A leucine on a helix of the target, a DUF3568 family protein from the Bacteroidota/Chlorobiota group, lies at the heart of this binding site, with a threonine beside it and charged side chains all around. The binder is a nanobody, and each mutant is compared with the incumbent, the best design so far. All structures and changes in binding described here are computed, not measured.

Target sequence: MKYLVRLSFAVLLFLPFINGCQPIVSENENNWITYEVRDGLDYNEAWRVVVDALLTRGYQFETLSKDDGYMKSEWLHETVESQGVEIRTRISVKFTYGRRTVRVKVDEDYLIGYKEPGVDIPRVADLKVELRDRLL

Starting nanobody: QVQLVESGGGLVRPGGSLRLSCAASGSSISTYSLGWYRQAPGKQRELVARITSGGRTFYADSVKGRFTISRDNAKNAVYLQMNSLKPEDTAVYYCNAILILDDLQNYWGQGTQVTVSS

The two are predicted to dock like this:
Amino acid sequence: MKYLVRLSFAVLLFLPFINGCQPIVSENENNWITYEVRDGLDYNEAWRVVVDALLTRGYQFETLSKDDGYMKSEWLHETVESQGVEIRTRISVKFTYGRRTVRVKVDEDYLIGYKEPGVDIPRVADLKVELRDRLL
Amino acid sequence: QVQLVESGGGLVRPGGSLRLSCAASGSSISTYSLGWYRQAPGKQRELVARITSGGRTFYADSVKGRFTISRDNAKNAVYLQMNSLKPEDTAVYYCNAILILDDLQNYWGQGTQVTVSS
């Protein structure tokens, strides 16, 4: 009797605490997405991960300042045939809070057409997934 | 310090295939991120495909399923197999190599013309 109650209570406590780890990735009202860098990934490595992720997706840099913890891409123009739009995107990244927090902003301008708000183009969606997988 | 020379461009009919090669010299490319870009007249240079030092690949939506990037570190080379070519693929194709340190060591080839015309 006592052992069954103790086991059930401990299982319930662990389940809520596991769900509490979701705030590692968040957005704020300025459309910044926040990634908390996992323990064991130092600043030099985290910086290289972010730079590689942007370069891999074809972004070129307008500003790249590791000492300031800041990068900003040039505008990247593309036609997204799957969504029927012509769009340009620009990525800004800040490392904050002792370089343990990566904040990412995606600027979008529609040149032709319109996509649903909150639905990323494939390039941006892929970027967000890679950053989540490699930073967290 | 890295020199890149593209080859394999040319004129091809729609639906045809070409294989681009990029030979690197001056340093081993094994730690470099490698890519193919293209630029059509009056357009911005765009990424076509990229392969990281770890072998992970990325393709532009317009070429996905038709083009394949590969690397051969022993031969110090990167390749682009282009299948099912369309007139929209007409451009100058550039090889790119990037080493990410505290700064970027970014190298470009001079380009090779690909023309897809009926």

Residues are numbered sequentially along each chain, not by an antibody scheme. At the start, the binder's CDR3 loop covers that leucine, target Leu55, while its CDR2 loop lies over target Thr56.

Problem: What does S33T, which adds a methyl group to a serine in the binder's CDR1, do?

Solution: It is expected to reduce affinity greatly. Binder Ser33 has no consistent partner on the target, yet with threonine the nanobody cannot be placed reliably. The contacts do not explain this, and the starting design remains the incumbent.

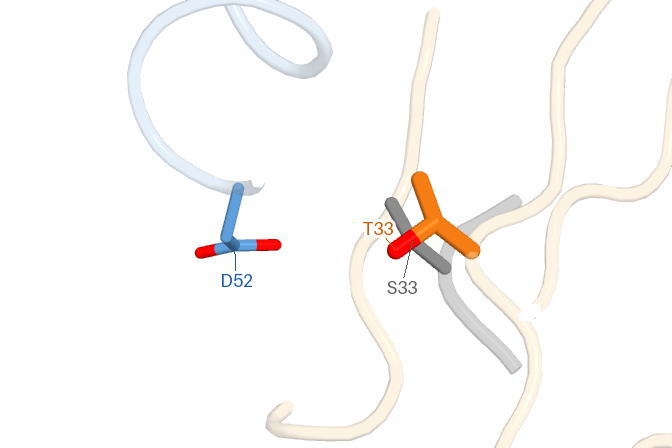
S33T is shown near target Asp52, with the old side chain in gray, the new one in orange and target residues in blue. In every panel, a dashed line is a polar contact in that particular model; some don't hold up in repeat predictions, and the text doesn't count them.

Problem: How does F58H, an exchange of aromatic rings in CDR2, fare?

Solution: A large drop in affinity is predicted. Binder Phe58 rests against target Thr56, Arg57, Arg123 and Asp126, whereas the mutant has no dependable binding mode. The smaller, more polar histidine may cover the carbon portions of these side chains less well.

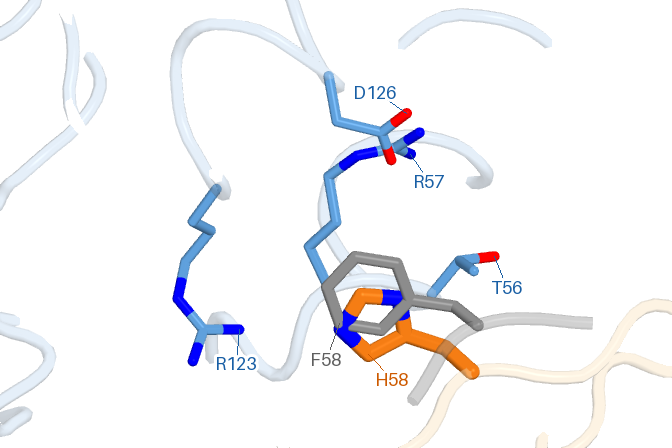
F58H is shown with target Thr56, Arg57, Arg123 and Asp126.

Problem: R50K trades one positive CDR2 side chain for another. What follows?

Solution: The mutation is expected to reduce affinity sharply. Binder Arg50 hydrogen-bonds to the backbone of target Leu55 and leans on Thr56, but the lysine complex is too uncertain to interpret. Positive charge alone appears insufficient here.

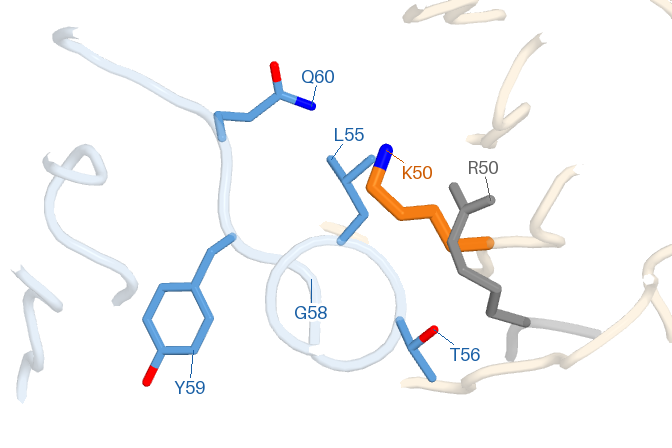
R50K is shown with target Leu55, Thr56, Gly58, Tyr59 and Gln60.

Problem: What happens when L104E puts an acid in CDR3?

Solution: Predicted affinity falls steeply. Binder Leu104 meets a hydrophobic patch formed by target Leu55, Phe61 and Leu64, and no convincing complex emerges with glutamate. A carboxylate there would probably lose surrounding water without gaining a polar partner.

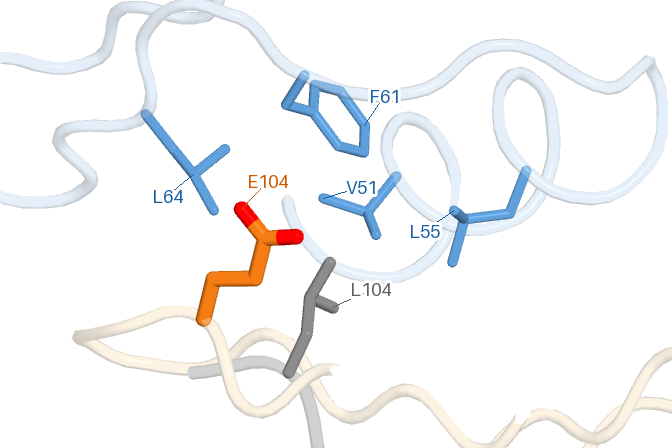
L104E is shown with target Val51, Leu55, Phe61 and Leu64.

Problem: What is the effect of R50Y, which brings an aromatic ring into CDR2?

Solution: It is expected to reduce affinity substantially. The mutant's position is uncertain, so nothing can be said to replace the arginine's contacts with target Leu55 and Thr56. A rigid ring may fit poorly where a flexible chain can adapt.

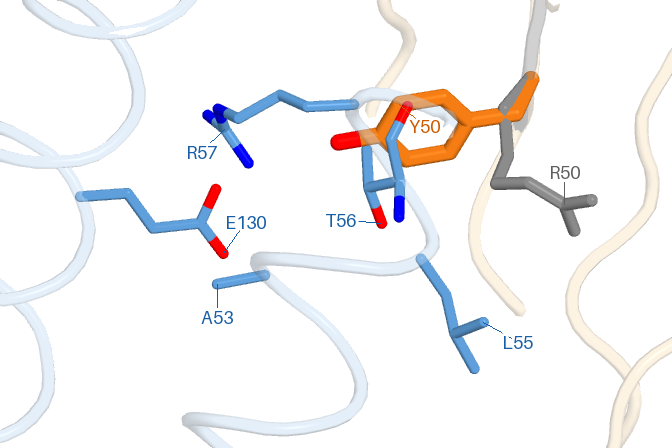
R50Y is overlaid on the incumbent's pose, near target Leu55, Thr56 and Arg57.

Problem: R56T and F58N place two small polar residues in CDR2. How does the pair compare?

Solution: Much weaker binding is predicted, with no reliable bound arrangement. Binder Arg56 forms salt bridges with target Asp52 and Glu130, although it also lies near the target's positive Arg57 and Arg134. The mutant gives up both that charge and the binder's Phe58 ring, so neither mutation can be blamed alone.

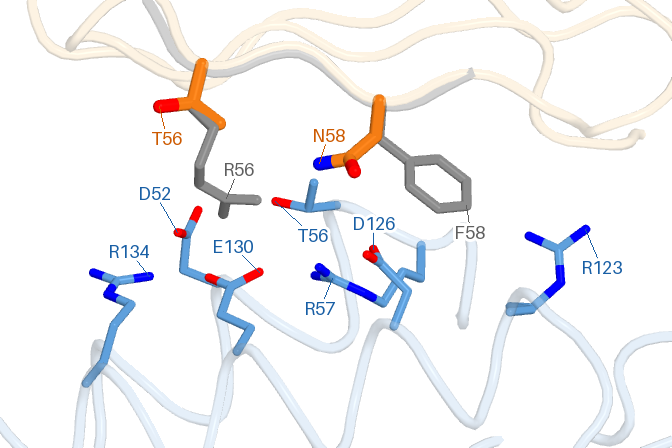
R56T and F58N are overlaid on the incumbent's pose, among target Asp52, Thr56, Arg57, Arg123, Asp126, Glu130 and Arg134.

Problem: What comes of L104V, which shortens a hydrophobic CDR3 side chain?

Solution: It is expected to enhance affinity, and this mutant becomes the incumbent. Binder Val104 still touches target Leu55 but no longer reaches Phe61 or Leu64. Hydrogen bonds from binder Gln44 to target His77 and from binder Arg50 to the target's Leu55 backbone also disappear. Lost contacts do not explain a gain, though a compact nonpolar residue may let the loop settle more comfortably.

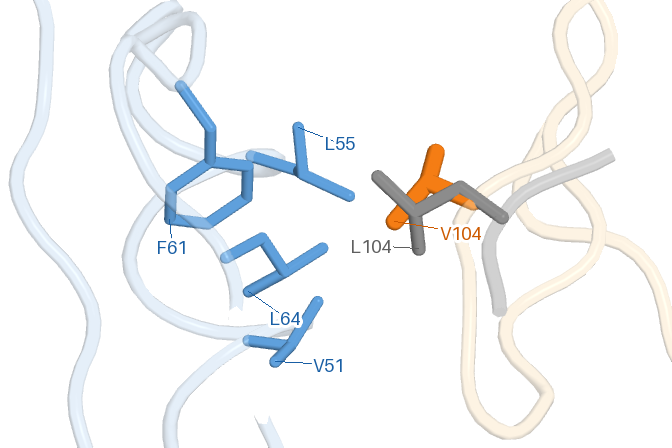
L104V is shown with target Val51, Leu55, Phe61 and Leu64.

Problem: How does R50V in CDR2 fare together with D102R in CDR3?

Solution: The pair is expected to reduce affinity greatly, and the complex becomes uncertain. In the incumbent, binder Arg50 lies against target Thr56, and binder Asp102 forms a salt bridge with target Lys66. Reversing the aspartate's charge could create repulsion, but its effect cannot be separated from the valine's.

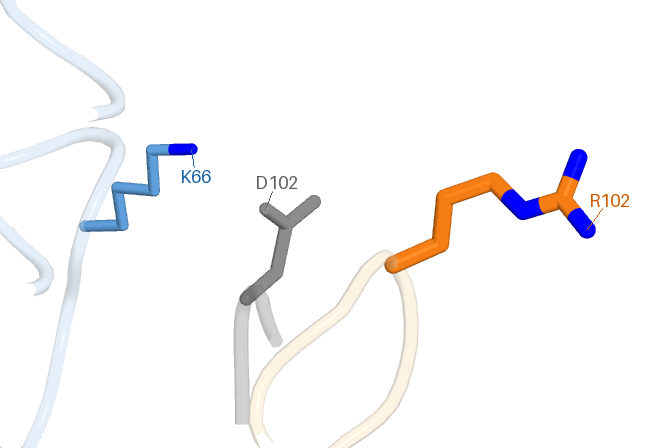
D102R is overlaid on the incumbent's pose, beside target Lys66.

Problem: I100Y replaces an aliphatic CDR3 residue with an aromatic one. What is the result?

Solution: Modelled binding is far weaker. Binder Ile100 nestles among target Arg48, Val51, Asp52 and Leu55, along one face of the helix. The mutant finds no trustworthy placement, suggesting that tyrosine is too bulky for this spot.

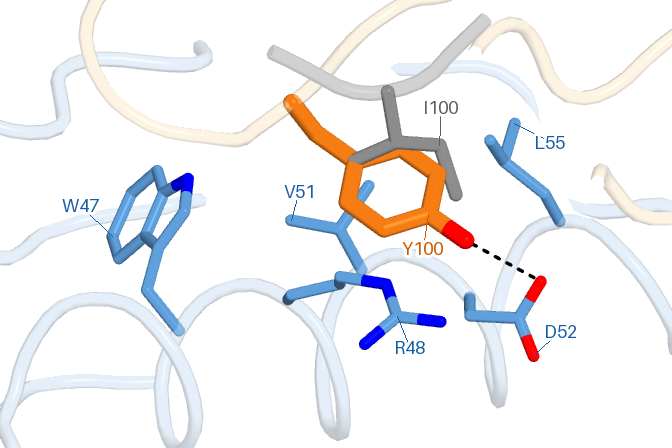
I100Y is shown with target Trp47, Arg48, Val51, Asp52 and Leu55.

Problem: What does L101I do by moving a side-chain branch in CDR3?

Solution: It is expected to reduce affinity severely. Binder Leu101 only grazes target Trp47 and Arg48, yet isoleucine leaves the binding mode unresolved. Such slight contacts offer no explanation for so large a change.

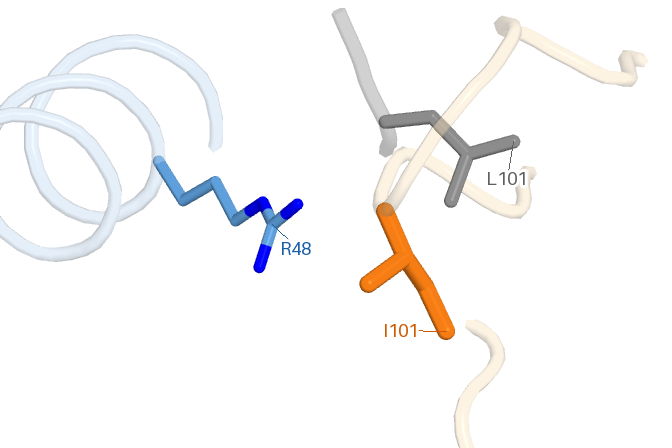
L101I is overlaid on the incumbent's pose, beside target Arg48.

Problem: What about L101E, a negative charge at the same position?

Solution: A large loss of affinity is predicted. Although target Arg48 is nearby, binder Glu101 makes no lasting contact with the target. Binder Arg50 regains its hydrogen bond to the target's Leu55 backbone, while binder Arg56 loses contact with target Arg134. The effect may therefore spread beyond the mutated loop.

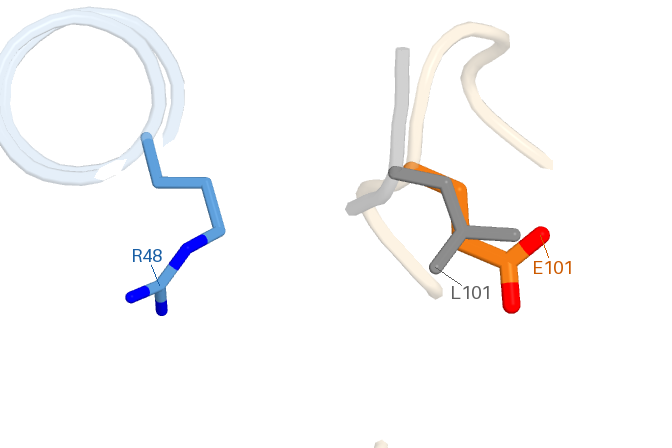
L101E is shown with target Arg48.

Problem: How do R50H and F58G act together in CDR2?

Solution: They are expected to reduce affinity steeply. In the incumbent, both binder residues touch target Thr56, and Phe58 also meets target Arg57. The mutant cannot be positioned with confidence. Glycine removes the ring and histidine lacks arginine's reach, so either or both could be responsible.

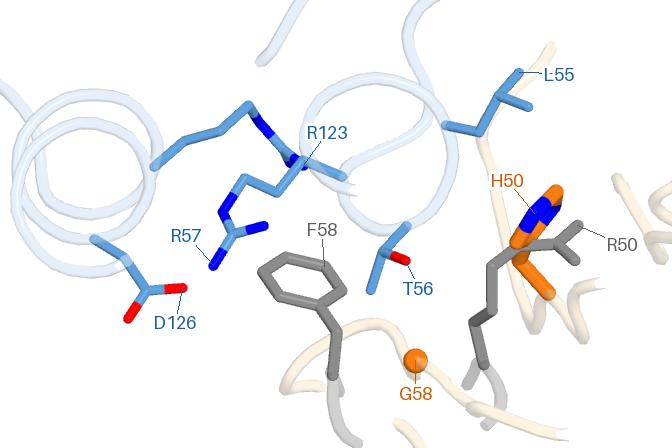
R50H and F58G are shown with target Leu55, Thr56, Arg57, Arg123 and Asp126.

Problem: R50S exchanges the long CDR2 arginine for a short, hydroxyl-bearing residue. What follows?

Solution: Predicted affinity rises, and R50S joins L104V in the incumbent. Binder Ser50 keeps the contact with target Thr56 and adds a hydrogen bond to its backbone. Binder Ser33 also gains a hydrogen bond to target Asp52. The small side chain plausibly lets the helix sit where both bonds can form.

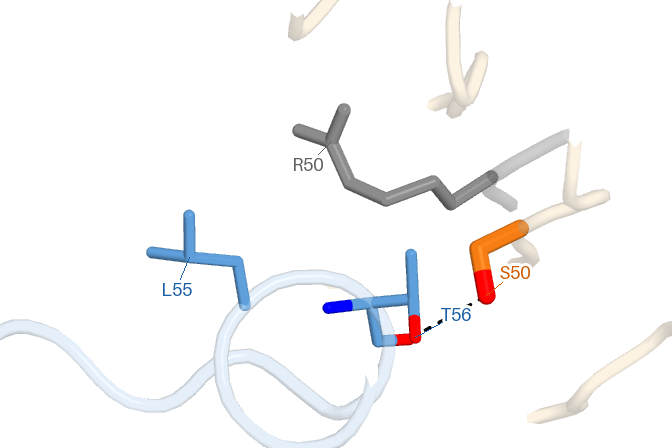
R50S is shown with target Leu55 and Thr56.

Problem: What is the effect of L101T, a small polar residue in CDR3?

Solution: It is expected to enhance affinity and is carried forward. Binder Thr101 merely brushes target Arg48, as the leucine does, so the contacts leave the gain unexplained. Branching near the backbone cannot be the whole reason, since isoleucine shares that feature.

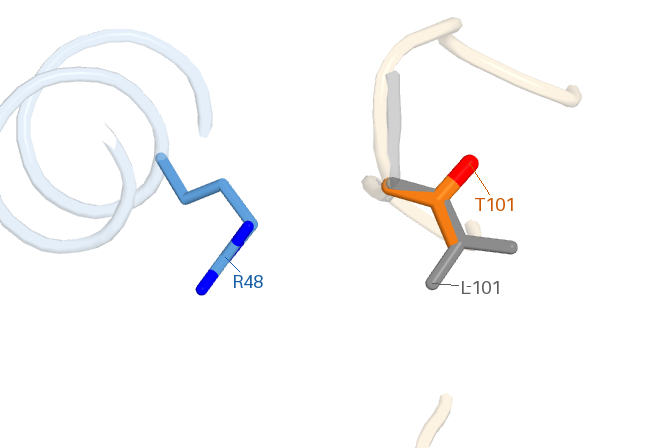
L101T is shown with target Arg48.

Problem: How does R56Y, which swaps a CDR2 charge for a ring, compare?

Solution: Affinity is expected to stay about the same, so the incumbent keeps its arginine. By now binder Arg56 rests against target Glu130 without its original salt bridges, and tyrosine touches both Glu130 and Arg134. Surface contact may matter more than charge here.

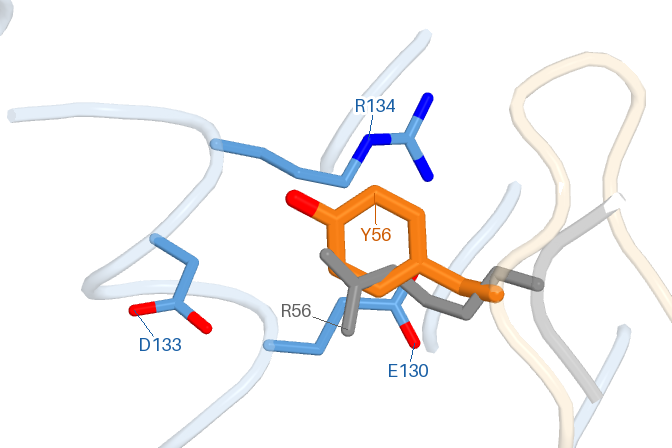
R56Y is shown with target Glu130, Asp133 and Arg134.

Problem: What happens when S50D turns the CDR2 serine into an acid?

Solution: The mutation is expected to reduce affinity greatly, and no credible complex results. Serine can donate a hydrogen bond to the backbone of target Thr56, whereas a charged aspartate cannot. Burying that charge is probably costly too.

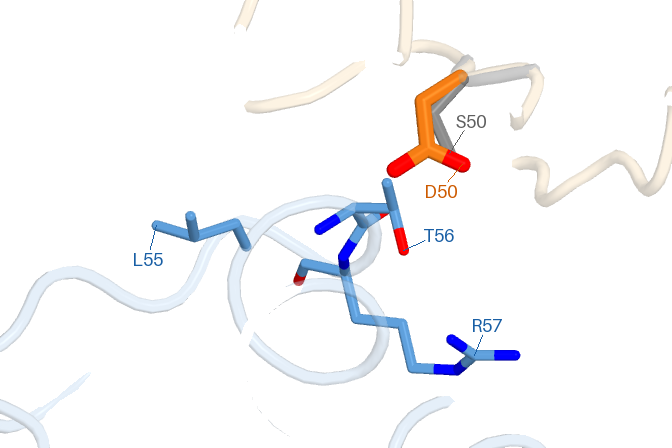
S50D is overlaid on the incumbent's pose, near target Leu55, Thr56 and Arg57.

Problem: How does S50V, a small nonpolar residue at that position, fare?

Solution: Far weaker binding is predicted, and the nanobody's placement is again in doubt. Valine is branched and has no hydroxyl to bond with the target's Thr56 backbone. Serine's advantage seems to combine small size with a well-placed hydrogen bond.

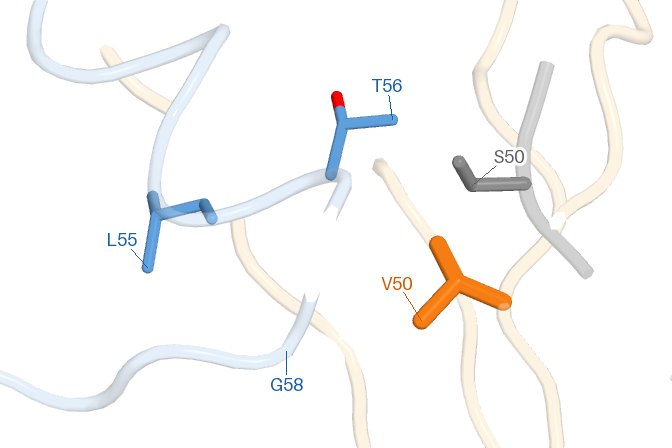
S50V is shown with target Leu55, Thr56 and Gly58.

Problem: T52D adds an acid to CDR2 while I100V trims a CDR3 side chain. What do they do together?

Solution: They are expected to enhance affinity, and both enter the incumbent. Binder Thr52 only skims target Asp52 and Thr56. The aspartate replacing it forms a salt bridge with target Arg134, despite lying near the target's negative Asp52 and Glu130. Binder Val100 keeps target Arg48, Val51 and Asp52 but loses Leu55, and binder Arg56 gains contact with target Arg134. The salt bridge may help, but neither mutation is tested alone.

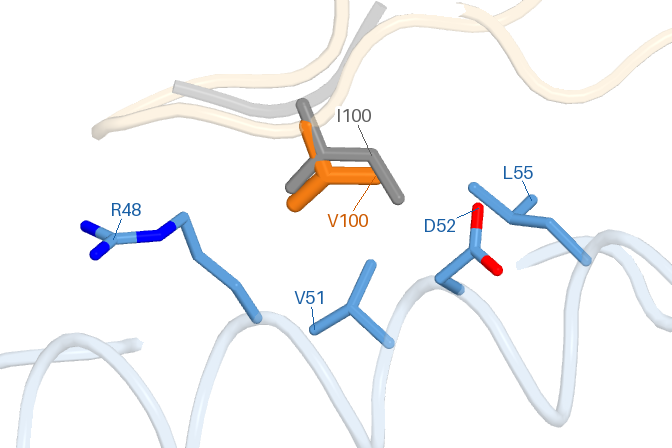
I100V is shown with target Arg48, Val51, Asp52 and Leu55.

The best design overall carries R50S, T52D, I100V, L101T and L104V. It is expected to bind far more strongly than the starting nanobody, and its interface is modelled with confidence.

Final nanobody: QVQLVESGGGLVRPGGSLRLSCAASGSSISTYSLGWYRQAPGKQRELVASIDSGGRTFYADSVKGRFTISRDNAKNAVYLQMNSLKPEDTAVYYCNAILVTDDVQNYWGQGTQVTVSS

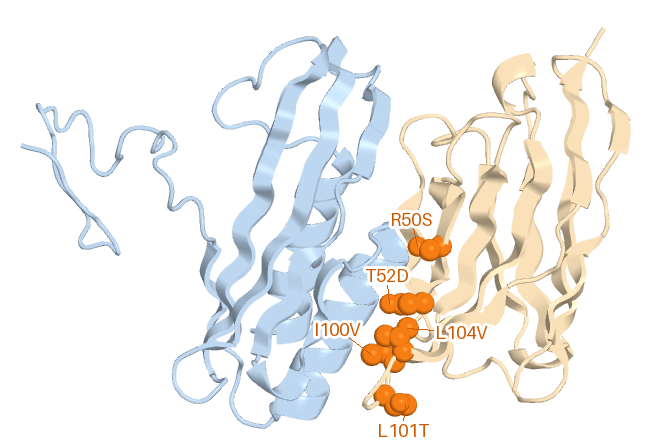
The final complex is shown with the target in pale blue, the binder in pale orange and the side chains that differ from the start as orange spheres.

Against this target, the predictions favor compact aliphatic side chains along the helix face bearing Val51 and Leu55, supplied by binder Ile98, Val100 and Val104. Beside them, they favor small hydrogen-bonding residues: binder Ser50 for the backbone of target Thr56, and binder Ser33 for target Asp52. Binder Phe58 provides a nonpolar ring against target Arg57, Arg123 and Asp126, while the binder's framework Leu47 covers target Arg57 and Gly58.

Around this core, the favored design pairs binder Asp102 with target Lys66 and binder Asp52 with target Arg134, though neither salt bridge is tested in isolation. Binder position 56 accepts arginine or tyrosine, and position 101 does best with threonine, for reasons that remain unclear.

In the binder, the predictions argue against acids at positions 50, 101 and 104, tyrosine at 50 or 100, lysine or valine at 50, and giving up the phenyl ring at 58. They also warn against assuming that a similar side chain is a safe one, since even S33T and L101I are expected to reduce affinity greatly.